The target is a protein from Blastopirellula that contains an RNA polymerase alpha subunit C-terminal domain; the sequence used here may be just one domain of it. Its binding site is mostly helical, with nonpolar patches set among charged side chains, and includes a loop near the N-terminus.

Target sequence: MTRITAAQAAVVARQIELQLAQGNFSAADDILTRCVEEVRNQRRELCAEYATPREVPLARLSLEPQVVNALEKCQITKVGDLQGITYEDLLEVPTMGPTRASELRDSVRQLFRDFKTRSFEQAL

The starting design is a 70-residue minibinder: PSKKEMKRRPLIILKKAILVVKEGIGDKEAMDVVKKAMLKIAKKAGKKVEKELKKFIKKVDAEMAAEMNN

The two are predicted to dock like this:
């Protein structure tokens, strides 16, 4: 849920096209502002729910169900279970191709960045 | 804002749409969808707008490639 899918990108793009065709620049900007705020809010809520990024279940990372299921069969259910597992190791998991392995890695990296940002924002 | 900045407001929105999908950790498919859609709008707005948006997209792609190499 913390990611924008291709379907969501198409919906947003359609809405932008419609608003710009009517000259509604402020409405187009509002659509985009709400979109990014929703993503940021959901990331903040996820980070507030867990003490560390390693405790976050993989099911919470807006990954494909096939990816989550494949990793669960390997007893990998939370981010911490990936410790010591390389990109090359991920390629050996059934249904994990280069694209899916890269998306998992990127999702985990973003989760760690989100936790770092949480600490900075709360100190303010 | 200047009259020239007001005439460039569509370009600002098109750039922002691409940045929003990037911020949302859009996968390659989601990024391709938004890039194609924004370029379609830019093409209708004029060759100058389309050229500027293509330049911006190249900059974003280069920044994303550099981030992945870290």
């Amino acid at each position: 849920m913390t990611r924008i899918t291709a379907a969501q990108a198409a919906v947003v793009a359609r809405q932008i096209e419609l608003q710009l065709a009517q000259g509604n620049f402020s409405a187009a900007d509002d659509i985009l502002t709400r979109c990014v705020e929703e993503v940021r809010n959901q990331r903040r809520e996820l980070c507030a729910e867990y003490a560390t990024p390693r405790e976050v279940p993989l099911a919470r990372l807006s990954l494909e169900p096939q990816v989550v299921n494949a990793l669960e069969k390997c007893q990998i259910t939370k981010v911490g279970d990936l410790q010591g597992i390389t990109y090359e190791d991920l390629l050996e998991v059934p249904t994990m191709g280069p694209t899916r392995a890269s998306e998992l890695r990127d999702s985990v990296r973003q989760l760690f960045r989100d936790f770092k940002t949480r600490s900075f924002e709360q100190a303010l | 804002p200047s009259k020239k900045e007001m005439k460039r407001r569509p370009l600002i929105i098109l750039k922002k749409a691409i940045l929003v999908v990037k911020e949302g950790i859009g996968d390659k498919e989601a990024m391709d969808v938004v890039k194609k859609a924004m370029l379609k709008i830019a093409k209708k707005a004029g060759k100058k707008v389309e050229k500027e948006l293509k330049k911006f997209i190249k900059k974003v792609d280069a920044e994303m490639a550099a981030e992945m190499n870290n």

The binder's second helix lies against target residues including F25, D29, L32 and V36, while its third runs along the target helix bearing A6, A13 and E17. All structures and outcomes here are computed predictions, not measurements. Each variant makes one mutation in the parent sequence, meaning the best binder so far.

What does V21M, in the second helix, do? It leaves predicted binding about the same. Valine only grazes target I4 and A9, whereas methionine rests against I4. Other contacts are gained and lost nearby, perhaps cancelling out, and the parent keeps valine.

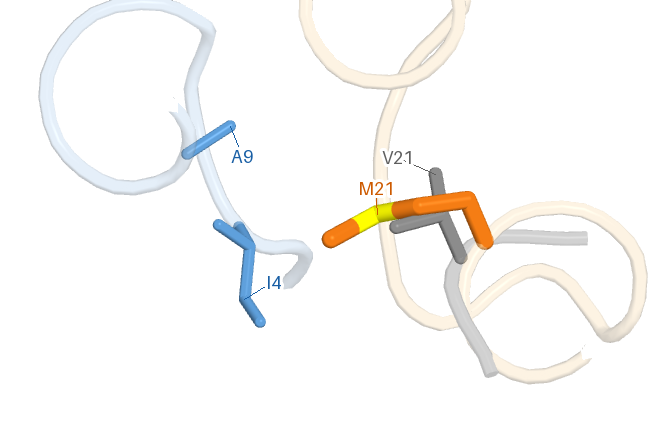
V21M near target I4 and A9, with the old binder laid onto the new pose, the old side chain gray, the new one orange and target residues blue. These views use one predicted model apiece and draw its polar contacts as dashes; the description keeps to bonds found in a majority of the models.

How does K16R, in the same helix, fare? This variant is predicted to bind better. Lysine already forms a salt bridge with target D29, hydrogen-bonds to T33 and lies against L32. Arginine keeps all this, adding a hydrogen bond to the D29 backbone and packing against T33, probably because its broad guanidinium group can reach several partners at once. K16R joins the parent sequence.

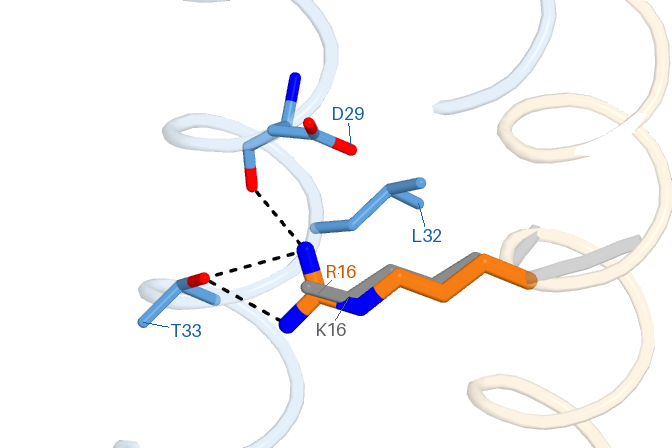
K16R with target D29, L32 and T33.

What follows from I25G, in the loop after that helix? Expected affinity hardly changes. Isoleucine contacts target R3, R43 and Q110, while glycine only brushes the two arginines. That packing apparently contributes little overall, and the parent stays as it is.

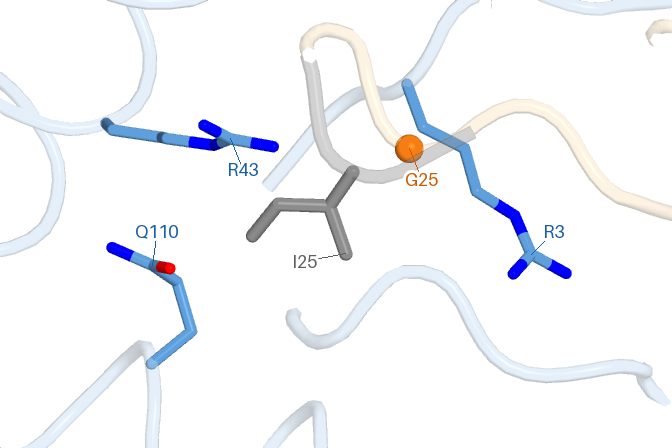
I25G with target R3, R43 and Q110.

Does R9K, just before the second helix, make a difference? The variant is about level with the parent by the score and is not kept. Both side chains lean on target F25, presumably through the hydrocarbon stem they have in common.

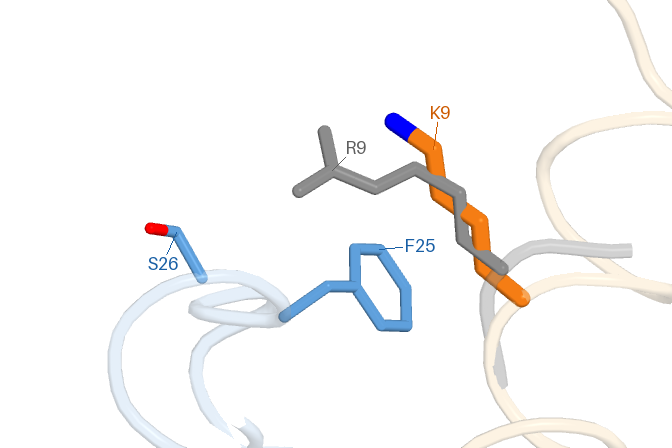
R9K beside target F25 and S26.

What about A30Y, in the third helix? It is predicted to impair binding severely. Alanine sits against target A6, and with tyrosine the binder cannot be placed reliably. The helices probably approach too closely here to admit an aromatic ring.

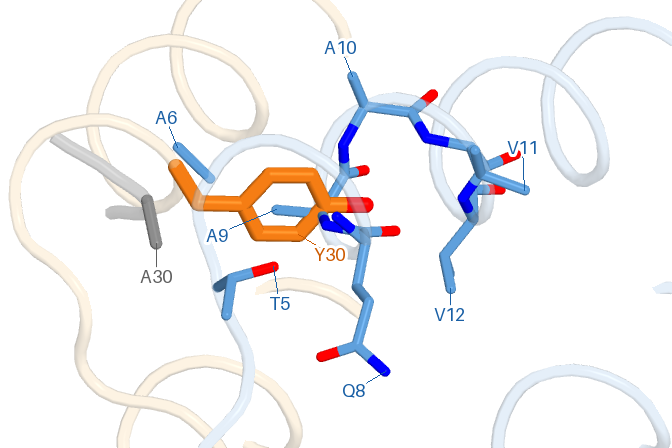
A30Y laid onto the earlier design's pose, near target T5, A6, A9 and A10.

How does K44R, farther along that helix, compare? Predicted binding is essentially unchanged, so lysine stays. Either residue forms a salt bridge with target E17, and arginine finds no additional partner here.

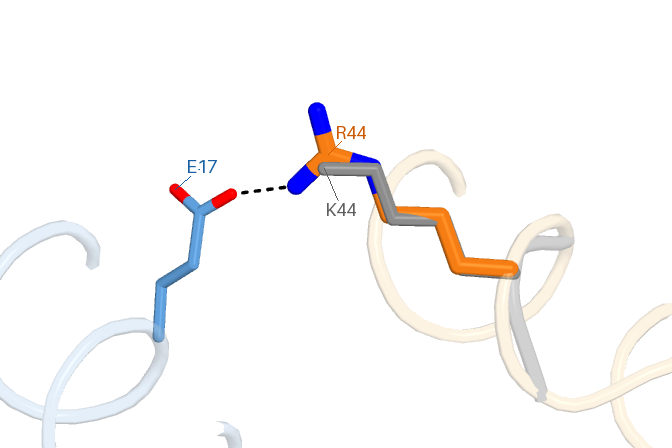
K44R with target E17.

What happens with L14K, in the second helix? The variant is predicted to bind far worse. Leucine makes only glancing contact with target L20, so direct contacts do not explain why the variant lacks a dependable pose. A charge may be poorly tolerated beside this nonpolar patch, or leucine may support the binder's own fold.

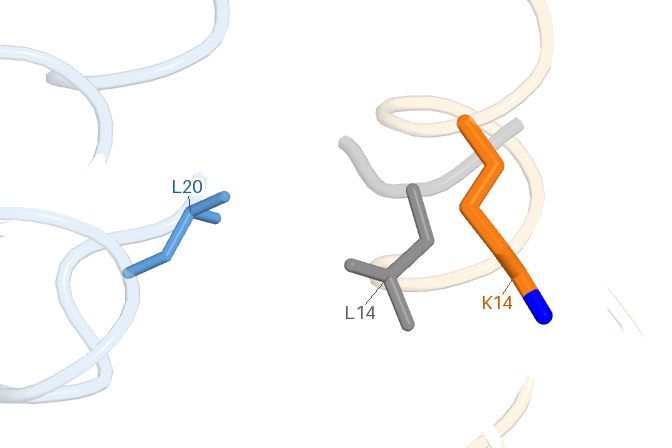
L14K near target L20.

And G26K, in the loop between the second and third helices? It is expected to reduce affinity sharply. Glycine scarcely meets target I4, yet the lysine variant has no well-defined binding position. The turn may need a backbone shape that favors glycine, or may lack room for a long side chain.

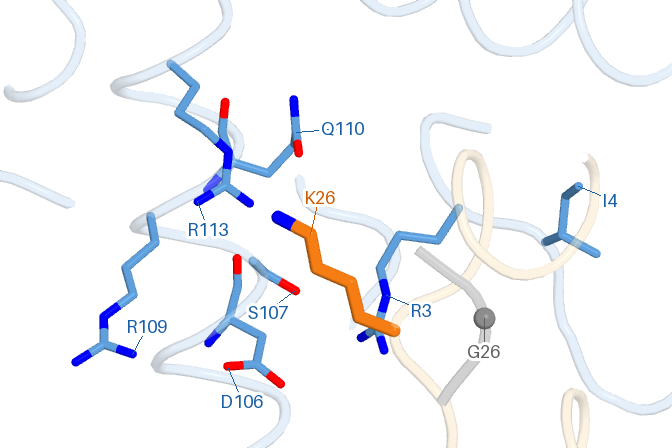
G26K laid onto the earlier design's pose, near target R3, I4, D106 and Q110.

Where does V20S, in the second helix, stand? It is far inferior by the score. Valine nestles among target L32, C35 and V36, and serine yields no convincing complex. A small polar side chain probably covers this hydrophobic surface poorly.

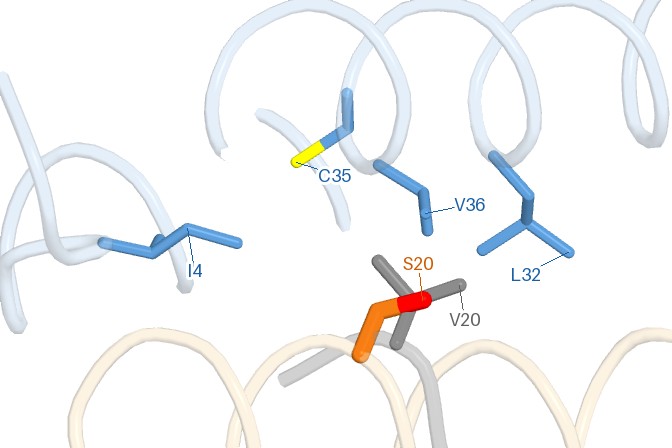
V20S with target I4, L32, C35 and V36.

What comes of E29K, a charge reversal early in the third helix? Predicted binding holds about steady, and the parent is unchanged. Glutamate rests on target A6 and lysine only skims it, suggesting that neither this contact nor the charge matters much.

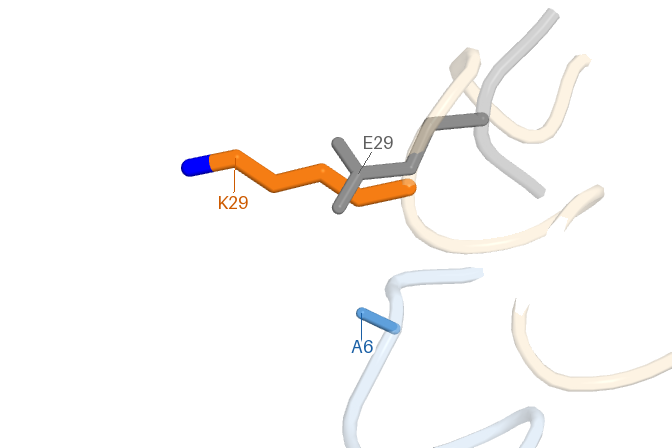
E29K beside target A6.

What does G24L do at the end of the second helix? It is expected to enhance affinity. Leucine preserves glycine's backbone hydrogen bond with target I4 and adds side-chain packing against I4, C35, V36 and V39, apparently filling a vacant hydrophobic pocket. Binder V20 and E23 give up some contacts, while binder I25, E67 and M68 gain others. G24L is carried forward.

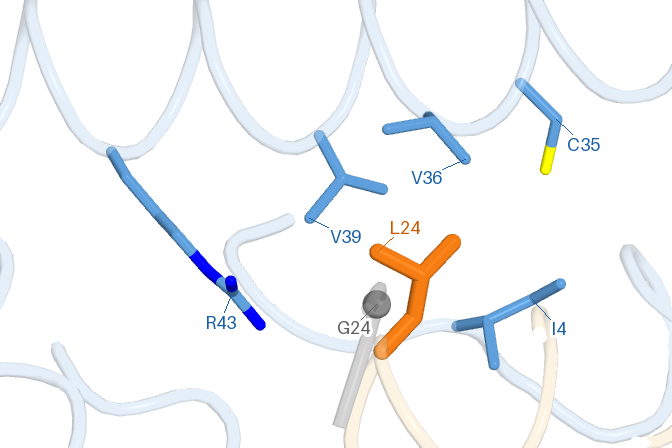
G24L with target I4, C35, V36, V39 and R43.

How does M68Y, in the fourth helix, turn out? The variant is predicted to bind worse. Methionine touches target P98, T99 and S102; tyrosine loses T99, and binder R9 also parts from target F25. A flexible chain may follow this surface better than a rigid ring, and methionine stays.

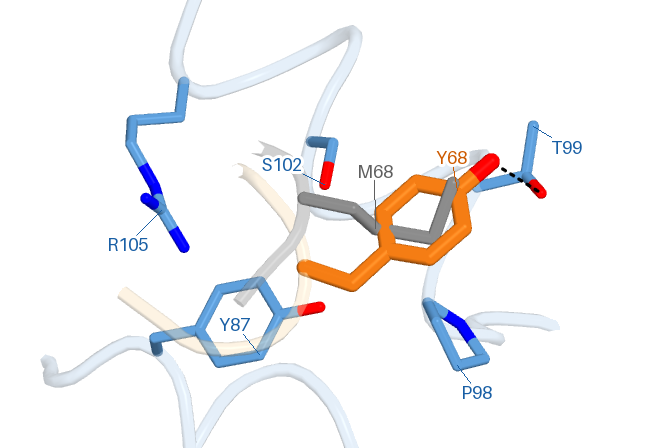
M68Y with target Y87, P98, T99, S102 and R105.

What is the effect of R16Y, back in the second helix? It is predicted to impair binding greatly. Tyrosine still lies against target L32 but loses the salt bridge to D29 and the hydrogen bonds to D29 and T33. Taken with the lysine result, this suggests that the position needs a positive charge and rewards extra hydrogen bonding.

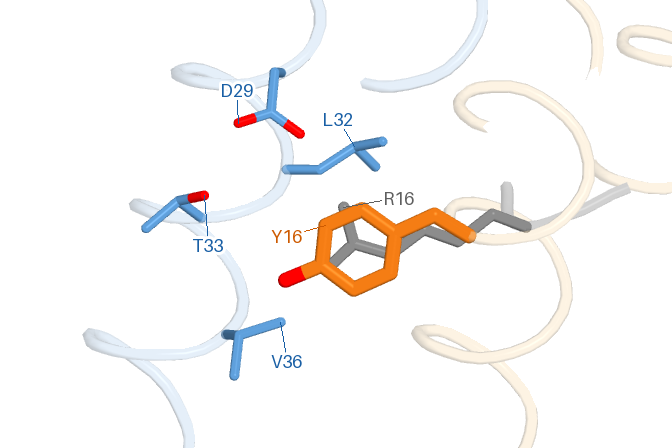
R16Y with target D29, L32, T33 and V36.

What about D27G, in the loop before the third helix? It is predicted to improve binding and enters the parent sequence. Both residues make only slight contact with target R3 and E103, and binder R9 loses its contact with target F25, so the contacts offer no clear explanation. The aspartate does lie near the like-charged target E103 in the starting design, so glycine may relieve some repulsion, or it may ease the turn.

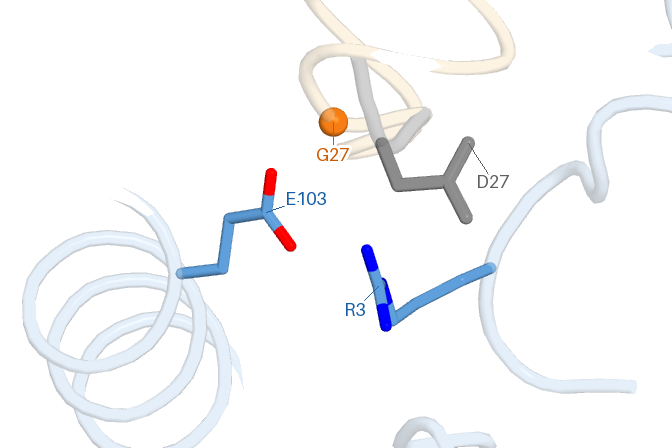
D27G near target R3 and E103.

How does L24N, at the end of the second helix, compare with this parent? It is inferior by the score, and leucine remains. Asparagine retains the backbone hydrogen bond with target I4 and the packing against I4 and V39, but not against C35 or V36. Among other shifts, binder E23 loses its salt bridge to target R40. As with glycine, the likely shortcoming is too little nonpolar surface in the pocket.

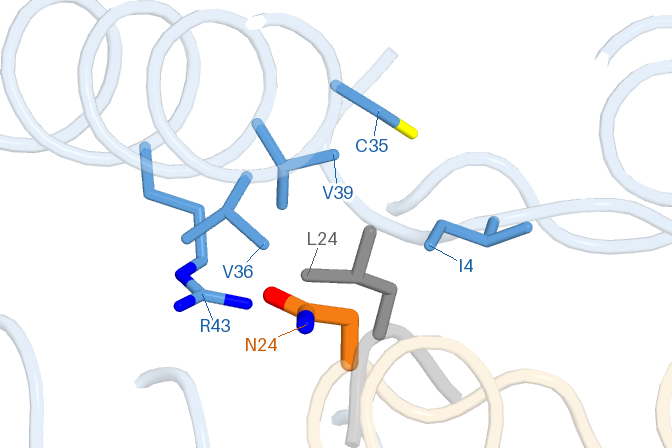
L24N with target I4, C35, V36, V39 and R43.

How does M38W, in the third helix, fare? The variant is predicted to bind far worse. Methionine lies against target A13, and tryptophan leaves the binder without a reliable pose, probably because its bulky ring does not fit between the helices.

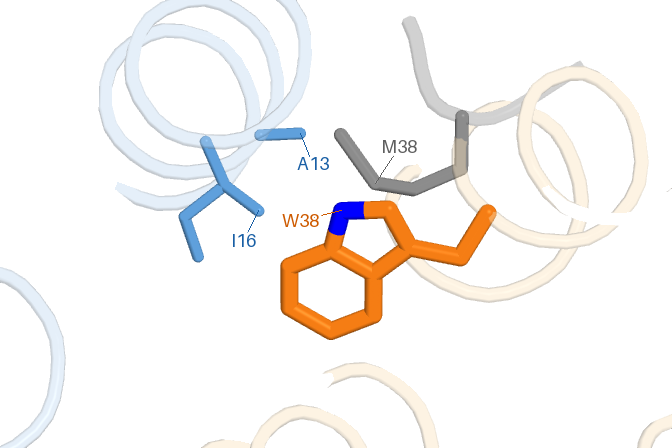
M38W with target A13 and I16.

What happens with P1L, at the binder's N-terminus? Expected affinity is much the same. Neither proline nor leucine makes a consistent contact with the target, and the mutation is not adopted.

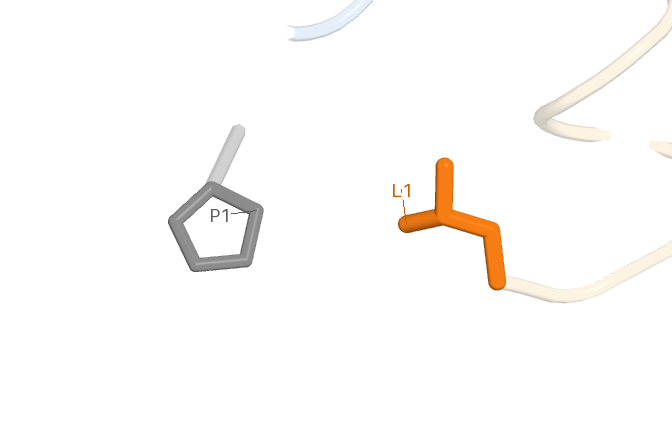
P1L, with the old binder laid onto the new pose and no target residue close enough to draw.

The best design carries K16R, G24L and D27G, and is predicted to bind far better than the start: PSKKEMKRRPLIILKRAILVVKELIGGKEAMDVVKKAMLKIAKKAGKKVEKELKKFIKKVDAEMAAEMNN

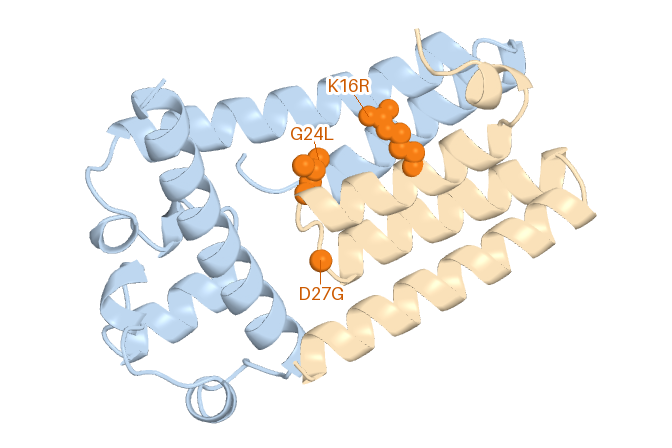
The final complex, with the target pale blue, the binder pale orange and side chains that differ from the start as orange spheres.

The predictions favor a binder whose second helix carries the interface: arginine at position 16 for target D29 and T33, valine at 20 for target L32 and V36, and leucine at 24 for the pocket formed by target I4, C35, V36 and V39. They also favor glycines at binder loop positions 26 and 27, a small side chain at 30, leucine at 14, and flexible methionines at 38 and 68. Binder positions 1, 9, 21, 25, 29 and 44 tolerate the substitutions tried. What the predictions disfavor are polar residues at 20 and 24, lysine at 14 or 26, and large aromatic rings at 16, 30, 38 and 68.